# Mutations in an antibody Fv designed against SdpR

The target is the transcriptional repressor SdpR from the Terrabacteria group.

Target sequence: MATLTKDYGKYALLMKALGDETRAKIFDMLSEGEKCACNILEEFNITQPTLSYHMKILCESGLVNSRRDGVWTKYSINKESLDTIKIFFDDINMRFGK

Starting Fv, numbered sequentially along each chain: VH: QVQLKESGPGLVAPSQSLSITCTVSGFFRRPIEANWVRQPPGKGLEWLGMIGRFDAAYYNSALKSRLSISKDNSKSQVFLKMNSLHTDDTARYYCARKLNSALAYWGQGTTLTVSS VL: DIQMTQSPASLSASVGETVTITCRASGNVLNLVAWYQQKQGKSPQLLVYYASRLADGVPSRFSGSGSGTQYSLKINSLQPEDFGSYYCQHFYNGIYTFGGGTKLEIK

The two are predicted to dock like this:
């Protein structure tokens, strides 16, 4: 098992990426599996440049993976990055009040 | 296993309002979404509108002045309301759930007859 | 709004034949096209999405193709259960548009 290493810079980057209502909703939507940009655009009634802005932040943080599939980009959750946030909060919660 | 079931009044007079409920099962702890489609007797499919996971709603432009779609996530229900009914609104009304930009799950539909 | 012009409106064919149904979009729909089968008295069923991807459980004799404004559904070696109505559909930023339909009848 890997030892728990605290990287507060990484935690901050991941949390900043989710610190937007639209990006939090997009991330939640991706819990259903890989989604096409077309699916995401439809849910939010936003433009492609606006979506590209949000997805750039999510992808550069490491929370979201992207791949090209013909004319559309598809997005999925990076499980390792999600686990990083979860472990950070779980560790705090375990120590809280002790 | 996603299942959808429409329920509505069956028969309504012209100029009255329609309310149809779509009950969705097979979802758990997720916001629901649905599309509404109708089919007049002997005719093709006509998309009416949708409501998304995060309450974005879209309507057929020809009908939007008469349509309202809402939902209750806690009851897993989506509601279609249509005002100022005409006999031309006689049709089978379906709710459907989207997957991969296609309507993958359909209810059995409920028939509305608009007649005096 | 995008218009979907589906042809033919009706088609007669025999079991074992191969048929093609087409949809022309009034603008580029970026492969966001689905095909549905509807048997008499039943709800529509998804056959194809993203222009060419078969839905789960759909026989391989069905295939979708196309790009831009031109899309097709091909049914190889028709079976008795394939007779019924077929619809293409696209979406555009949350708005779904159906083609007019094609009634496929036994000859």
């Amino acid at each position: 098992m890997a030892t728990l290493t605290k990287d507060y810079g990484k935690y901050a980057l991941l949390m900043k990426a989710l610190g937007d209502e639209t990006r939090a909703k997009i991330f939640d939507m991706l819990s259903e599996g890989e989604k096409c940009a077309c699916n995401i655009l439809e849910e939010f009634n936003i433009t492609q440049p606006t979506l590209s802005y949000h997805m750039k932040i999510l992808c550069e943080s490491g929370l979201v993976n992207s791949r090209r599939d013909g004319v559309w980009t598809k997005y999925s959750i990076n499980k390792e990055s999600l686990d990083t946030i979860k472990i950070f909060f779980d560790d705090i919660n375990m120590r809280f009040g002790k | 296993q996603v299942q959808l079931k429409e329920s509505g009044p069956g028969l309504v007079a012209p100029s009255q309002s329609l309310s149809i409920t779509c009950t969705v099962s097979g979802f758990f702890r997720r916001p629901i979404e649905a599309n509404w489609v109708r089919q007049p007797p002997g005719k093709g499919l006509e998309w009416l509108g949708m409501i998304g996971r995060f309450d974005a709603a879209y309507y057929n432009s020809a009908l939007k002045s008469r349509l309202s779609i809402s939902k209750d996530n806690s009851k897993s229900q989506v509601f279609l309301k249509m005002n100022s009914l005409h006999t031309d609104d006689t049709a089978r009304y379906y709710c459907a759930r989207k997957l991969n930009s296609a309507l993958a799950y359909w209810g059995q539909g409920t028939t509305l007859t608009v007649s005096s | 709004d995008i218009q979907m012009t589906q042809s033919p409106a009706s088609l007669s064919a025999s079991v074992g034949e191969t048929v093609t149904i087409t949809c022309r979009a009034s603008g580029n729909v970026l492969n966001l096209v689905a095909w549905y089968q509807q048997k008499q008295g039943k709800s529509p069923q998804l056959l194809v999405y993203y222009a060419s991807r078969l839905a789960d459980g759909v026989p391989s004799r069905f295939s979708g193709s196309g790009s831009g404004t031109q899309y097709s559904l091909k049914i190889n070696s028709l079976q008795p259960e394939d007779f019924g109505s077929y619809y293409c559909q696209h979406f555009y930023n949350g708005i779904y548009t159906f083609g007019g339909g094609t009634k496929l009848e036994i000859k």

All structures are computed, and the effects on binding are predictions that no experiment has checked.

## Step 1: heavy-chain Arg53Ala and light-chain Leu30Arg

Heavy-chain Arg53 (CDR-H2) lies against target Met29 and forms salt bridges with Glu32 and Glu43. Light-chain Leu30 (CDR-L1) rests on target Trp72 and hydrogen-bonds to it through its own backbone.

The pair is expected to reduce affinity, so the starting design remains the incumbent. Arg30 keeps the Trp72 contacts and adds target Val71, but Ala53 reaches only Glu43. Lost charge pairing on this acidic surface is the likely cost, although neither mutation is isolated.

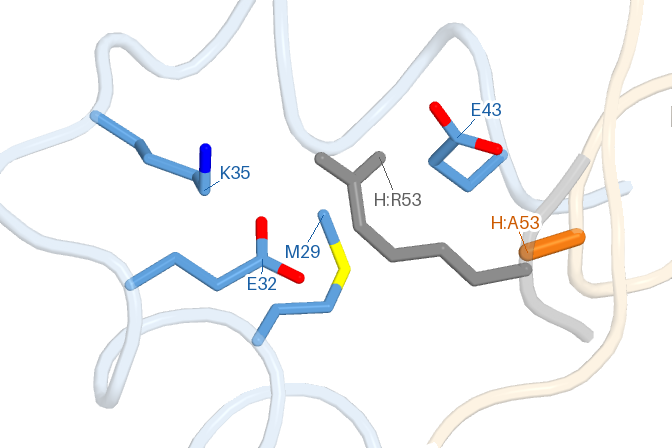
Heavy-chain Arg53Ala, with the old side chain in gray, the new one in orange, and target Met29, Glu32, Lys35 and Glu43 in blue. Throughout, dashed lines are the polar contacts of just the one model drawn; some don't hold up in repeat predictions, and the text doesn't count them.

## Step 2: heavy-chain Arg30Ser and light-chain Phe91Glu

Heavy-chain Arg30 (CDR-H1) touches target Glu32, and light-chain Phe91 (CDR-L3) sits against target Glu42.

The predicted effect is strongly negative, and the incumbent stands. No reliable binding geometry emerges. A carboxylate beside Glu42 could be repelled, but the shortened heavy-chain residue may also contribute.

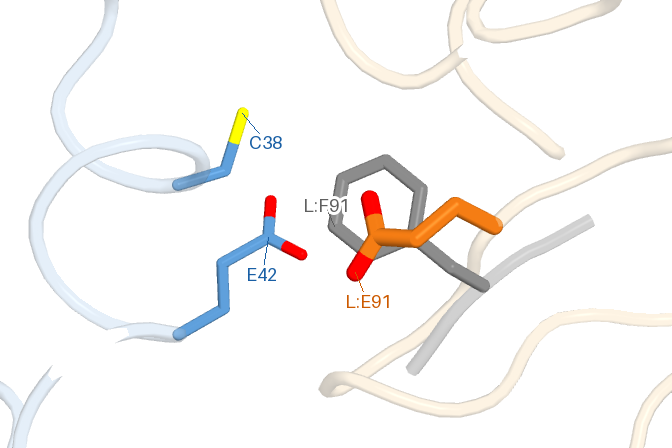
Light-chain Phe91Glu with target Cys38 and Glu42.

## Step 3: heavy-chain Ala57Pro and light-chain Leu30Gly

Heavy-chain Ala57 (CDR-H2) has no consistent target contact, whereas light-chain Leu30 covers target Trp72.

By the model, this variant is far less likely to bind, and it is dropped. Its placement is uncertain. Proline may distort CDR-H2, while glycine removes a hydrophobic contact and may loosen CDR-L1.

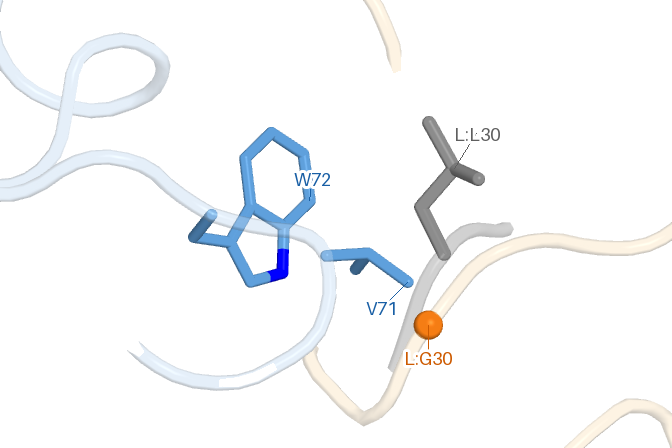
Light-chain Leu30Gly with target Val71 and Trp72.

## Step 4: light-chain Leu30Thr and Arg53Ile

Alongside the contact between light-chain Leu30 and target Trp72, light-chain Arg53 (CDR-L2) pairs with target Asp69 while lying near the positive Lys74.

Together the mutations are predicted to be very damaging and are discarded. The complex cannot be modeled with confidence. Threonine may cover the indole poorly and isoleucine cannot form a salt bridge, but their effects are inseparable here.

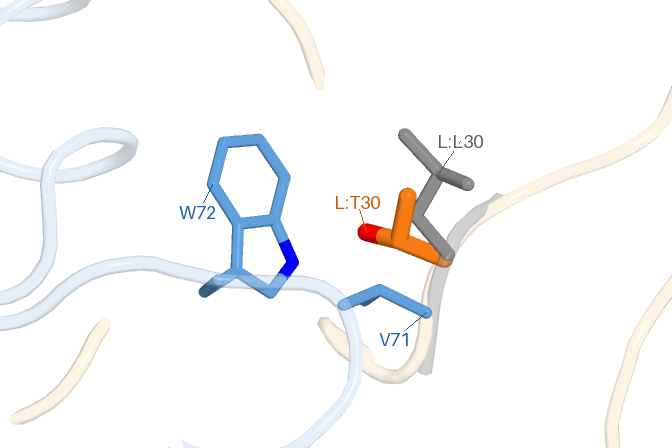
Light-chain Leu30Thr, superposed on the earlier pose, with target Val71 and Trp72.

## Step 5: heavy-chain Gly52Tyr and light-chain Tyr96Arg

Heavy-chain Gly52 (CDR-H2) grazes target Glu43, and light-chain Tyr96 (CDR-L3) hydrogen-bonds to target Glu42.

This combination is predicted to be harmful, leaving the incumbent unchanged. No dependable pose is found. Arginine could in principle complement Glu42, but it may not fit, or the ring replacing glycine may crowd CDR-H2.

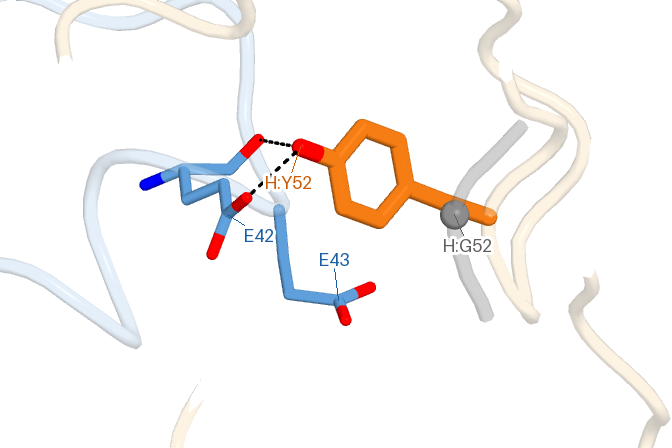
Heavy-chain Gly52Tyr with target Glu42 and Glu43.

## Step 6: heavy-chain Ala56Val and Tyr58His

In CDR-H2, Ala56 only brushes target Glu42 and Glu43. Tyr58 leans on Glu42 and hydrogen-bonds to its backbone.

The mutations are expected to enhance affinity, and this variant becomes the incumbent. Val56 contacts target Glu43 and Phe44, His58 preserves the backbone hydrogen bond, and light-chain Asn93 now meets target Leu41. Light-chain Phe91 loses its Glu42 contact. Added nonpolar surface beside a more compact hydrogen-bond donor may improve the fit, though neither mutation can be credited alone.

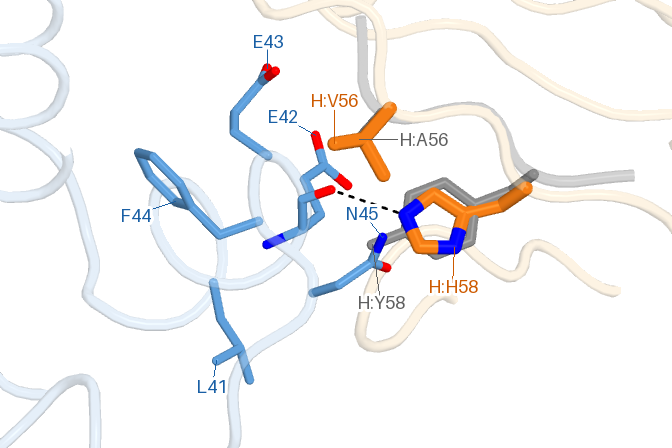
Heavy-chain Ala56Val and Tyr58His with target Leu41, Glu42, Glu43, Phe44 and Asn45.

## Step 7: heavy-chain Arg30Tyr

In the new incumbent, heavy-chain Arg30 lies against target Glu32 and forms a salt bridge with it.

Tyrosine is predicted to be tolerated but brings no clear gain, so arginine stays. The ring still touches Glu32, suggesting that this salt bridge is dispensable when a large side chain maintains contact.

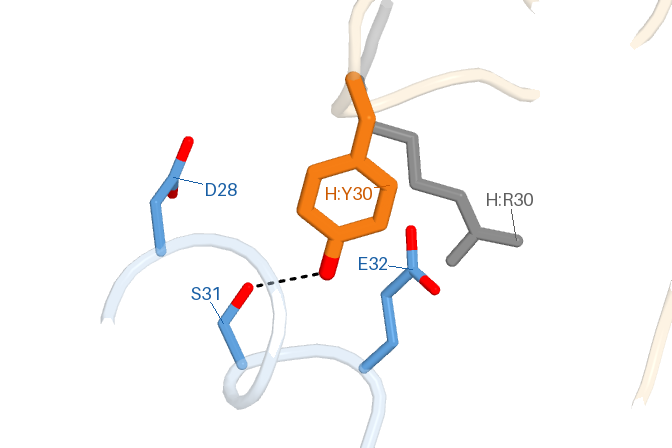
Heavy-chain Arg30Tyr with target Asp28, Ser31 and Glu32.

## Step 8: heavy-chain Asn100Glu

Heavy-chain Asn100 (CDR-H3) makes only marginal contact with the helical target residue Asn39.

The predicted effect is positive, and Glu100 joins the incumbent. It hydrogen-bonds to Asn39 through its own backbone. Because this bond does not use the carboxylate, the benefit may come from better seating of the loop.

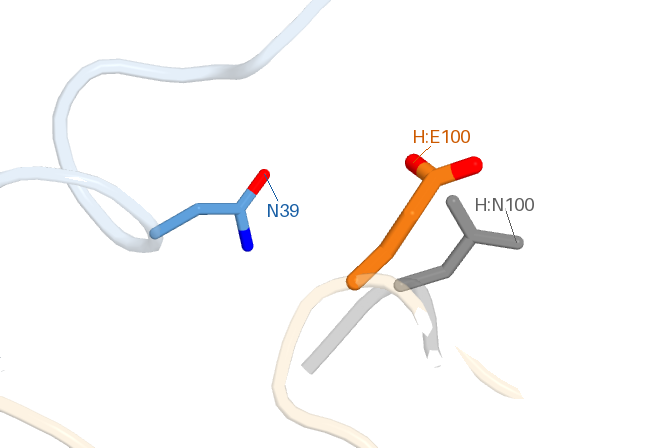
Heavy-chain Asn100Glu with target Asn39.

## Step 9: heavy-chain Arg53His

Heavy-chain Arg53 spans target Met29 and Glu43 and pairs with Glu32, despite the nearby positive charge of Lys35.

Histidine is expected to reduce affinity and is rejected. It hydrogen-bonds to Glu32 and Glu43, but the salt bridge and Met29 contact disappear, and heavy-chain Val56 leaves target Phe44. The shorter, mostly neutral imidazole apparently cannot replace arginine's reach and charge.

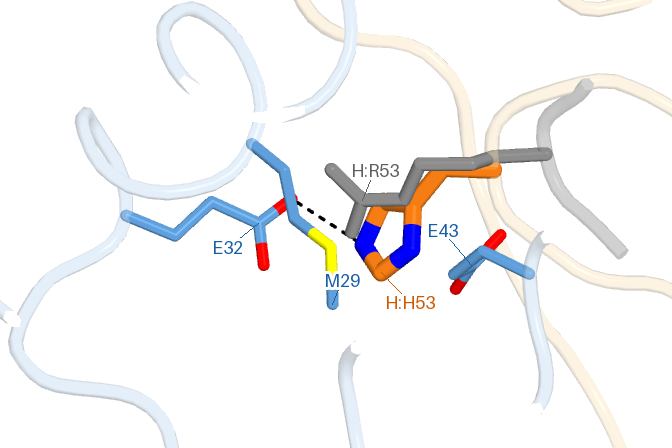
Heavy-chain Arg53His with target Met29, Glu32 and Glu43.

## Step 10: light-chain Tyr50Leu

Light-chain Tyr50 (CDR-L2) rests against target Cys36 and hydrogen-bonds to Asn39.

The leucine variant is less likely to bind, by the model, and tyrosine is retained. Leu50 loses these contacts and only skims target Lys74. The site probably needs the ring's reach, its hydroxyl, or both.

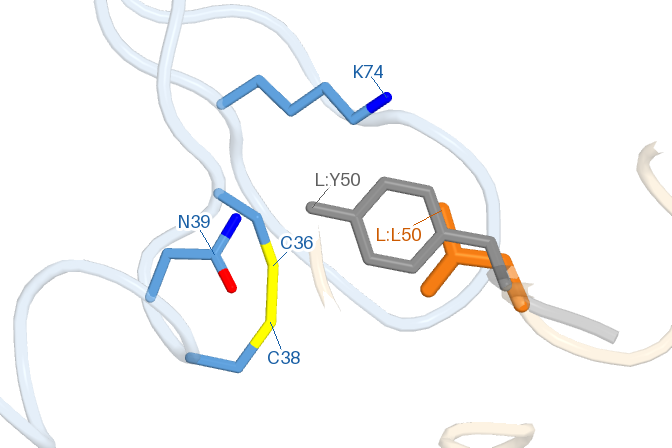
Light-chain Tyr50Leu with target Cys36, Cys38, Asn39 and Lys74.

## Step 11: heavy-chain Gly52Gln and Arg53Phe

These CDR-H2 neighbors both face target Glu43. Gly52 touches it lightly, while Arg53 bonds to it through the binder's backbone and also engages target Met29 and Glu32.

The double mutation is predicted to be severely harmful and is set aside. The model finds no convincing arrangement. Added bulk at position 52 and lost charge at position 53 are both plausible causes.

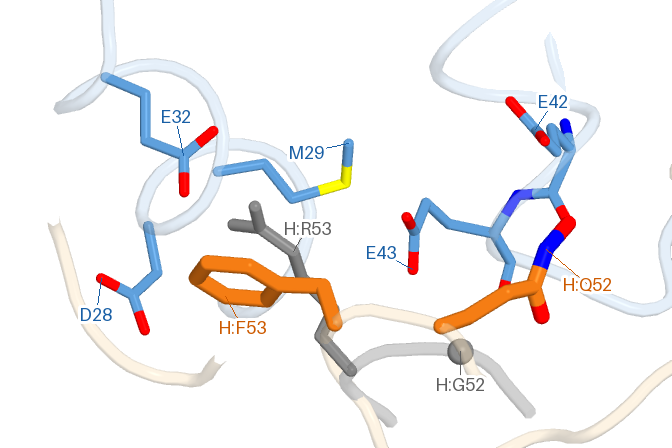
Heavy-chain Gly52Gln and Arg53Phe with target Asp28, Met29, Glu32, Glu42 and Glu43.

## Step 12: heavy-chain Phe54Asp and Ser101Arg

Heavy-chain Phe54 (CDR-H2) nestles against target Lys25, Glu43 and Phe44. Heavy-chain Ser101 (CDR-H3) hydrogen-bonds to target Asn39 and Glu42.

A large reduction in affinity is expected, so the incumbent holds. The binding mode is unresolved. Aspartate trades an aromatic contact for a negative charge near Glu43, and arginine may be too long for the serine site.

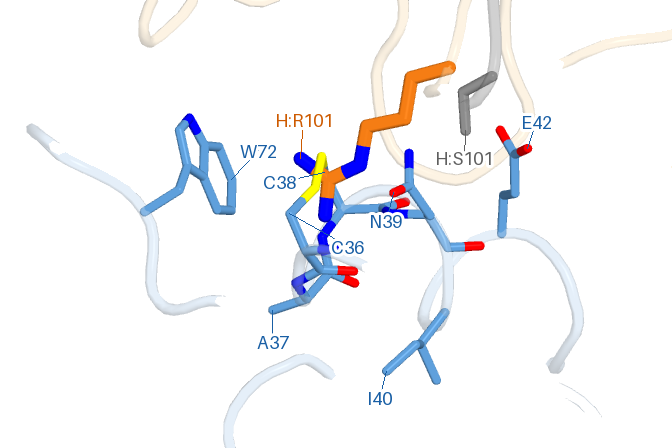
Heavy-chain Ser101Arg, superposed on the earlier pose, with target Cys36, Cys38, Asn39, Glu42 and Trp72.

## Step 13: heavy-chain Ser101Ile and light-chain Leu30Trp

Heavy-chain Ser101 supplies polar contacts to target Asn39 and Glu42, and light-chain Leu30 holds target Trp72.

The pair is predicted to be harmless, with no clear advantage, and is not adopted. Trp30 keeps the Trp72 contacts and adds target Val71, while Ile101 only grazes target Cys38 and Asn39. Light-chain Tyr92 loses target Leu41 and Gln48, and light-chain Tyr96 loses its bond to Glu42. Gains and losses may cancel.

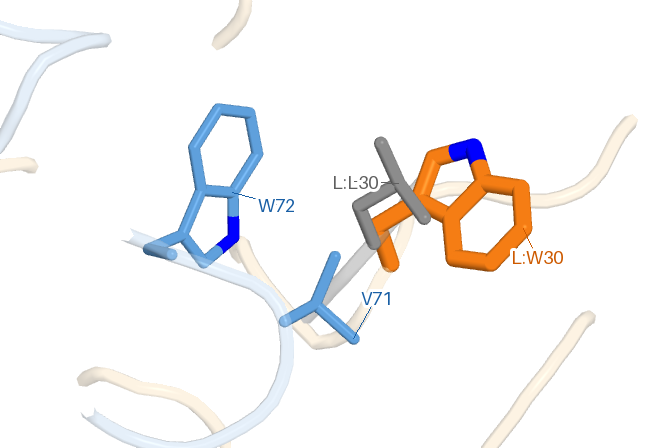
Light-chain Leu30Trp with target Val71 and Trp72.

## Step 14: heavy-chain His58Phe

Heavy-chain His58 hydrogen-bonds to the backbone of target Glu42, as tyrosine did before it.

Phenylalanine is predicted to be highly damaging, and histidine stays. The new ring meets target Asn45 instead. Light-chain Phe91 exchanges target Cys38 for Glu42, and light-chain Tyr92 and Asn93 lose target Leu41. Unlike histidine and tyrosine, phenylalanine has no side-chain donor, so the missing bond may be what positions this part of the interface.

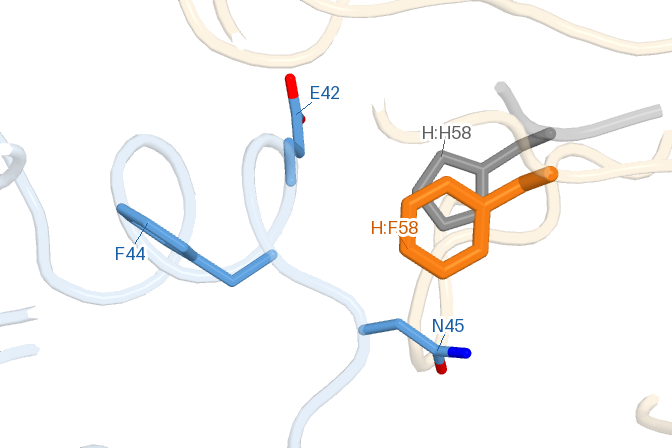
Heavy-chain His58Phe with target Glu42, Phe44 and Asn45.

## Step 15: light-chain Arg53Asp

In the incumbent, light-chain Arg53 lies close to the like charge of target Lys74, without its earlier salt bridge to Asp69.

The predicted effect of charge reversal is neutral, and arginine is kept. Asp53 makes no persistent target contact. Any repulsion relieved is probably minor, and the short side chain gains no partner.

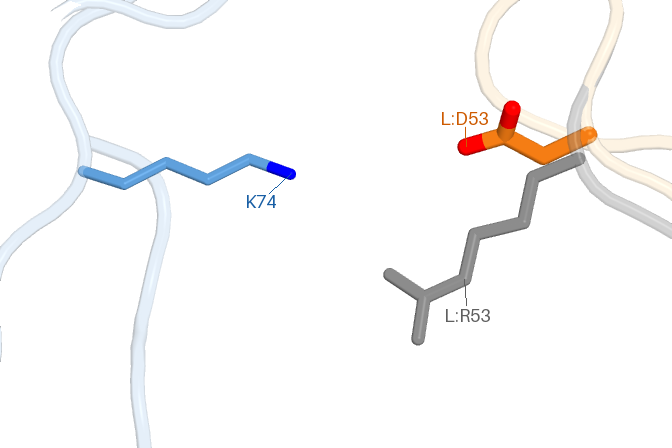
Light-chain Arg53Asp with target Lys74.

## Step 16: heavy-chain Ser101Lys

Heavy-chain Ser101, bonded to target Asn39 and Glu42, is here mutated alone.

Lysine makes the Fv much less likely to bind, by the model, and is rejected. It presses against target Cys38 and Asn39 without pairing with Glu42. Light-chain Leu30 loses its backbone bond to target Trp72, and heavy-chain Glu33 approaches the like-charged target Glu43. A long cation here probably displaces the surrounding interface, consistent with the arginine-containing variant.

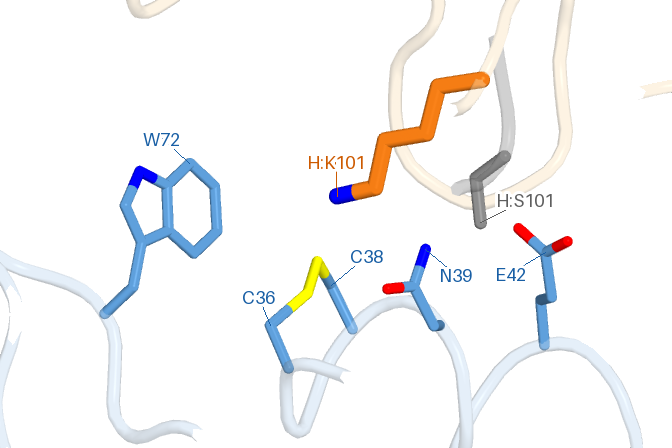
Heavy-chain Ser101Lys with target Cys36, Cys38, Asn39, Glu42 and Trp72.

## Step 17: heavy-chain Gly52Thr

Heavy-chain Gly52 has no side chain and makes only slight contact with target Glu43.

Threonine is expected to reduce affinity, so glycine remains. Thr52 touches Glu43 and hydrogen-bonds to its backbone, and these added contacts do not explain the loss. Since the tyrosine and glutamine variants also fare poorly, the loop may need glycine's small size or conformational freedom.

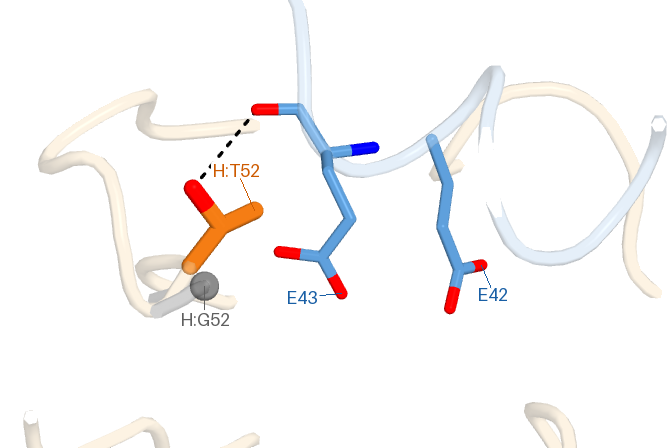
Heavy-chain Gly52Thr with target Glu42 and Glu43.

## Step 18: heavy-chain Ser101Thr

This mutation adds a methyl group to heavy-chain Ser101, whose partners are target Asn39 and Glu42.

Threonine is predicted to be advantageous and enters the incumbent. It gives up serine's hydrogen bonds and only lightly touches target Cys36, Cys38 and Asn39, while heavy-chain Val56 loses target Phe44. Light-chain Tyr50, however, now contacts target Asp69 and hydrogen-bonds to the backbones of Asp69 and Val71. The benefit may therefore be indirect, with a compact branched residue letting the light chain settle against the target.

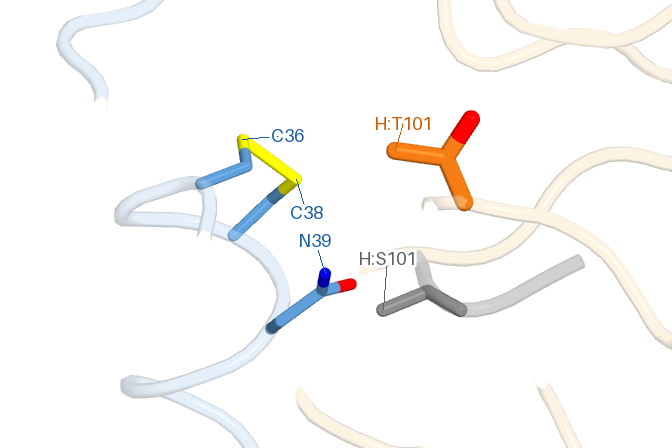
Heavy-chain Ser101Thr, with the earlier binder superposed on the variant's pose, beside target Cys36, Cys38 and Asn39.

## The final design

The best design carries heavy-chain Ala56Val, Tyr58His, Asn100Glu and Ser101Thr, with the light chain unchanged. Its interface is modeled with confidence, and it is predicted to bind far better than the starting Fv.

Final sequence: VH: QVQLKESGPGLVAPSQSLSITCTVSGFFRRPIEANWVRQPPGKGLEWLGMIGRFDVAHYNSALKSRLSISKDNSKSQVFLKMNSLHTDDTARYYCARKLETALAYWGQGTTLTVSS VL: DIQMTQSPASLSASVGETVTITCRASGNVLNLVAWYQQKQGKSPQLLVYYASRLADGVPSRFSGSGSGTQYSLKINSLQPEDFGSYYCQHFYNGIYTFGGGTKLEIK

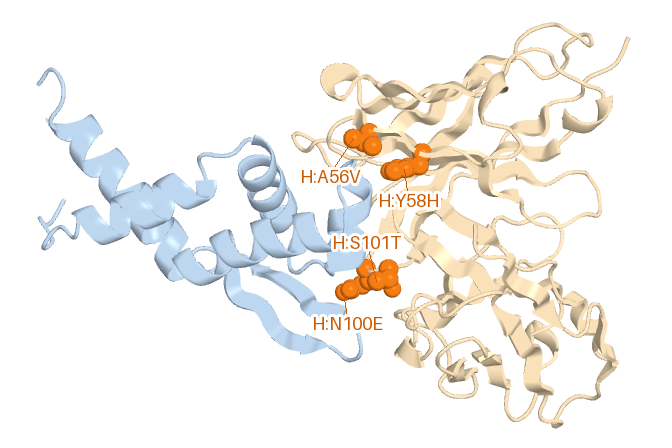
The final complex, with the target in pale blue, the binder in pale orange and the mutated side chains as orange spheres.

## What the predictions favor against SdpR

The predictions favor positive charges and hydrogen-bond donors around the target's helical glutamates. Heavy-chain Arg53 pairs with target Glu32 and Glu43, and heavy-chain Lys98 with Glu42. Target Glu42 also accepts hydrogen bonds from light-chain Tyr96 and, at its backbone, from heavy-chain His58. Nearby, CDR-H2 does best with glycine at 52 and the nonpolar Phe54 and Val56.

In CDR-H3, the preferred residues are Glu100, which in the final model bonds to target Asn39 and pairs with Lys74, and a compact Thr101. Target Trp72 is covered by light-chain Leu30, Leu32, Tyr50 and Tyr92, and designs with a sizable side chain at light-chain 30 fare best. Heavy-chain 30 and light-chain 53 each tolerate a change of charge.

The models argue against enlarging heavy-chain Gly52, removing the charge at heavy-chain 53 or the donor at heavy-chain 58, placing a long cation at heavy-chain 101, and replacing light-chain Tyr50 with leucine. New acidic residues facing target Glu42 or Glu43 also look unfavorable, although that evidence comes only from paired mutations.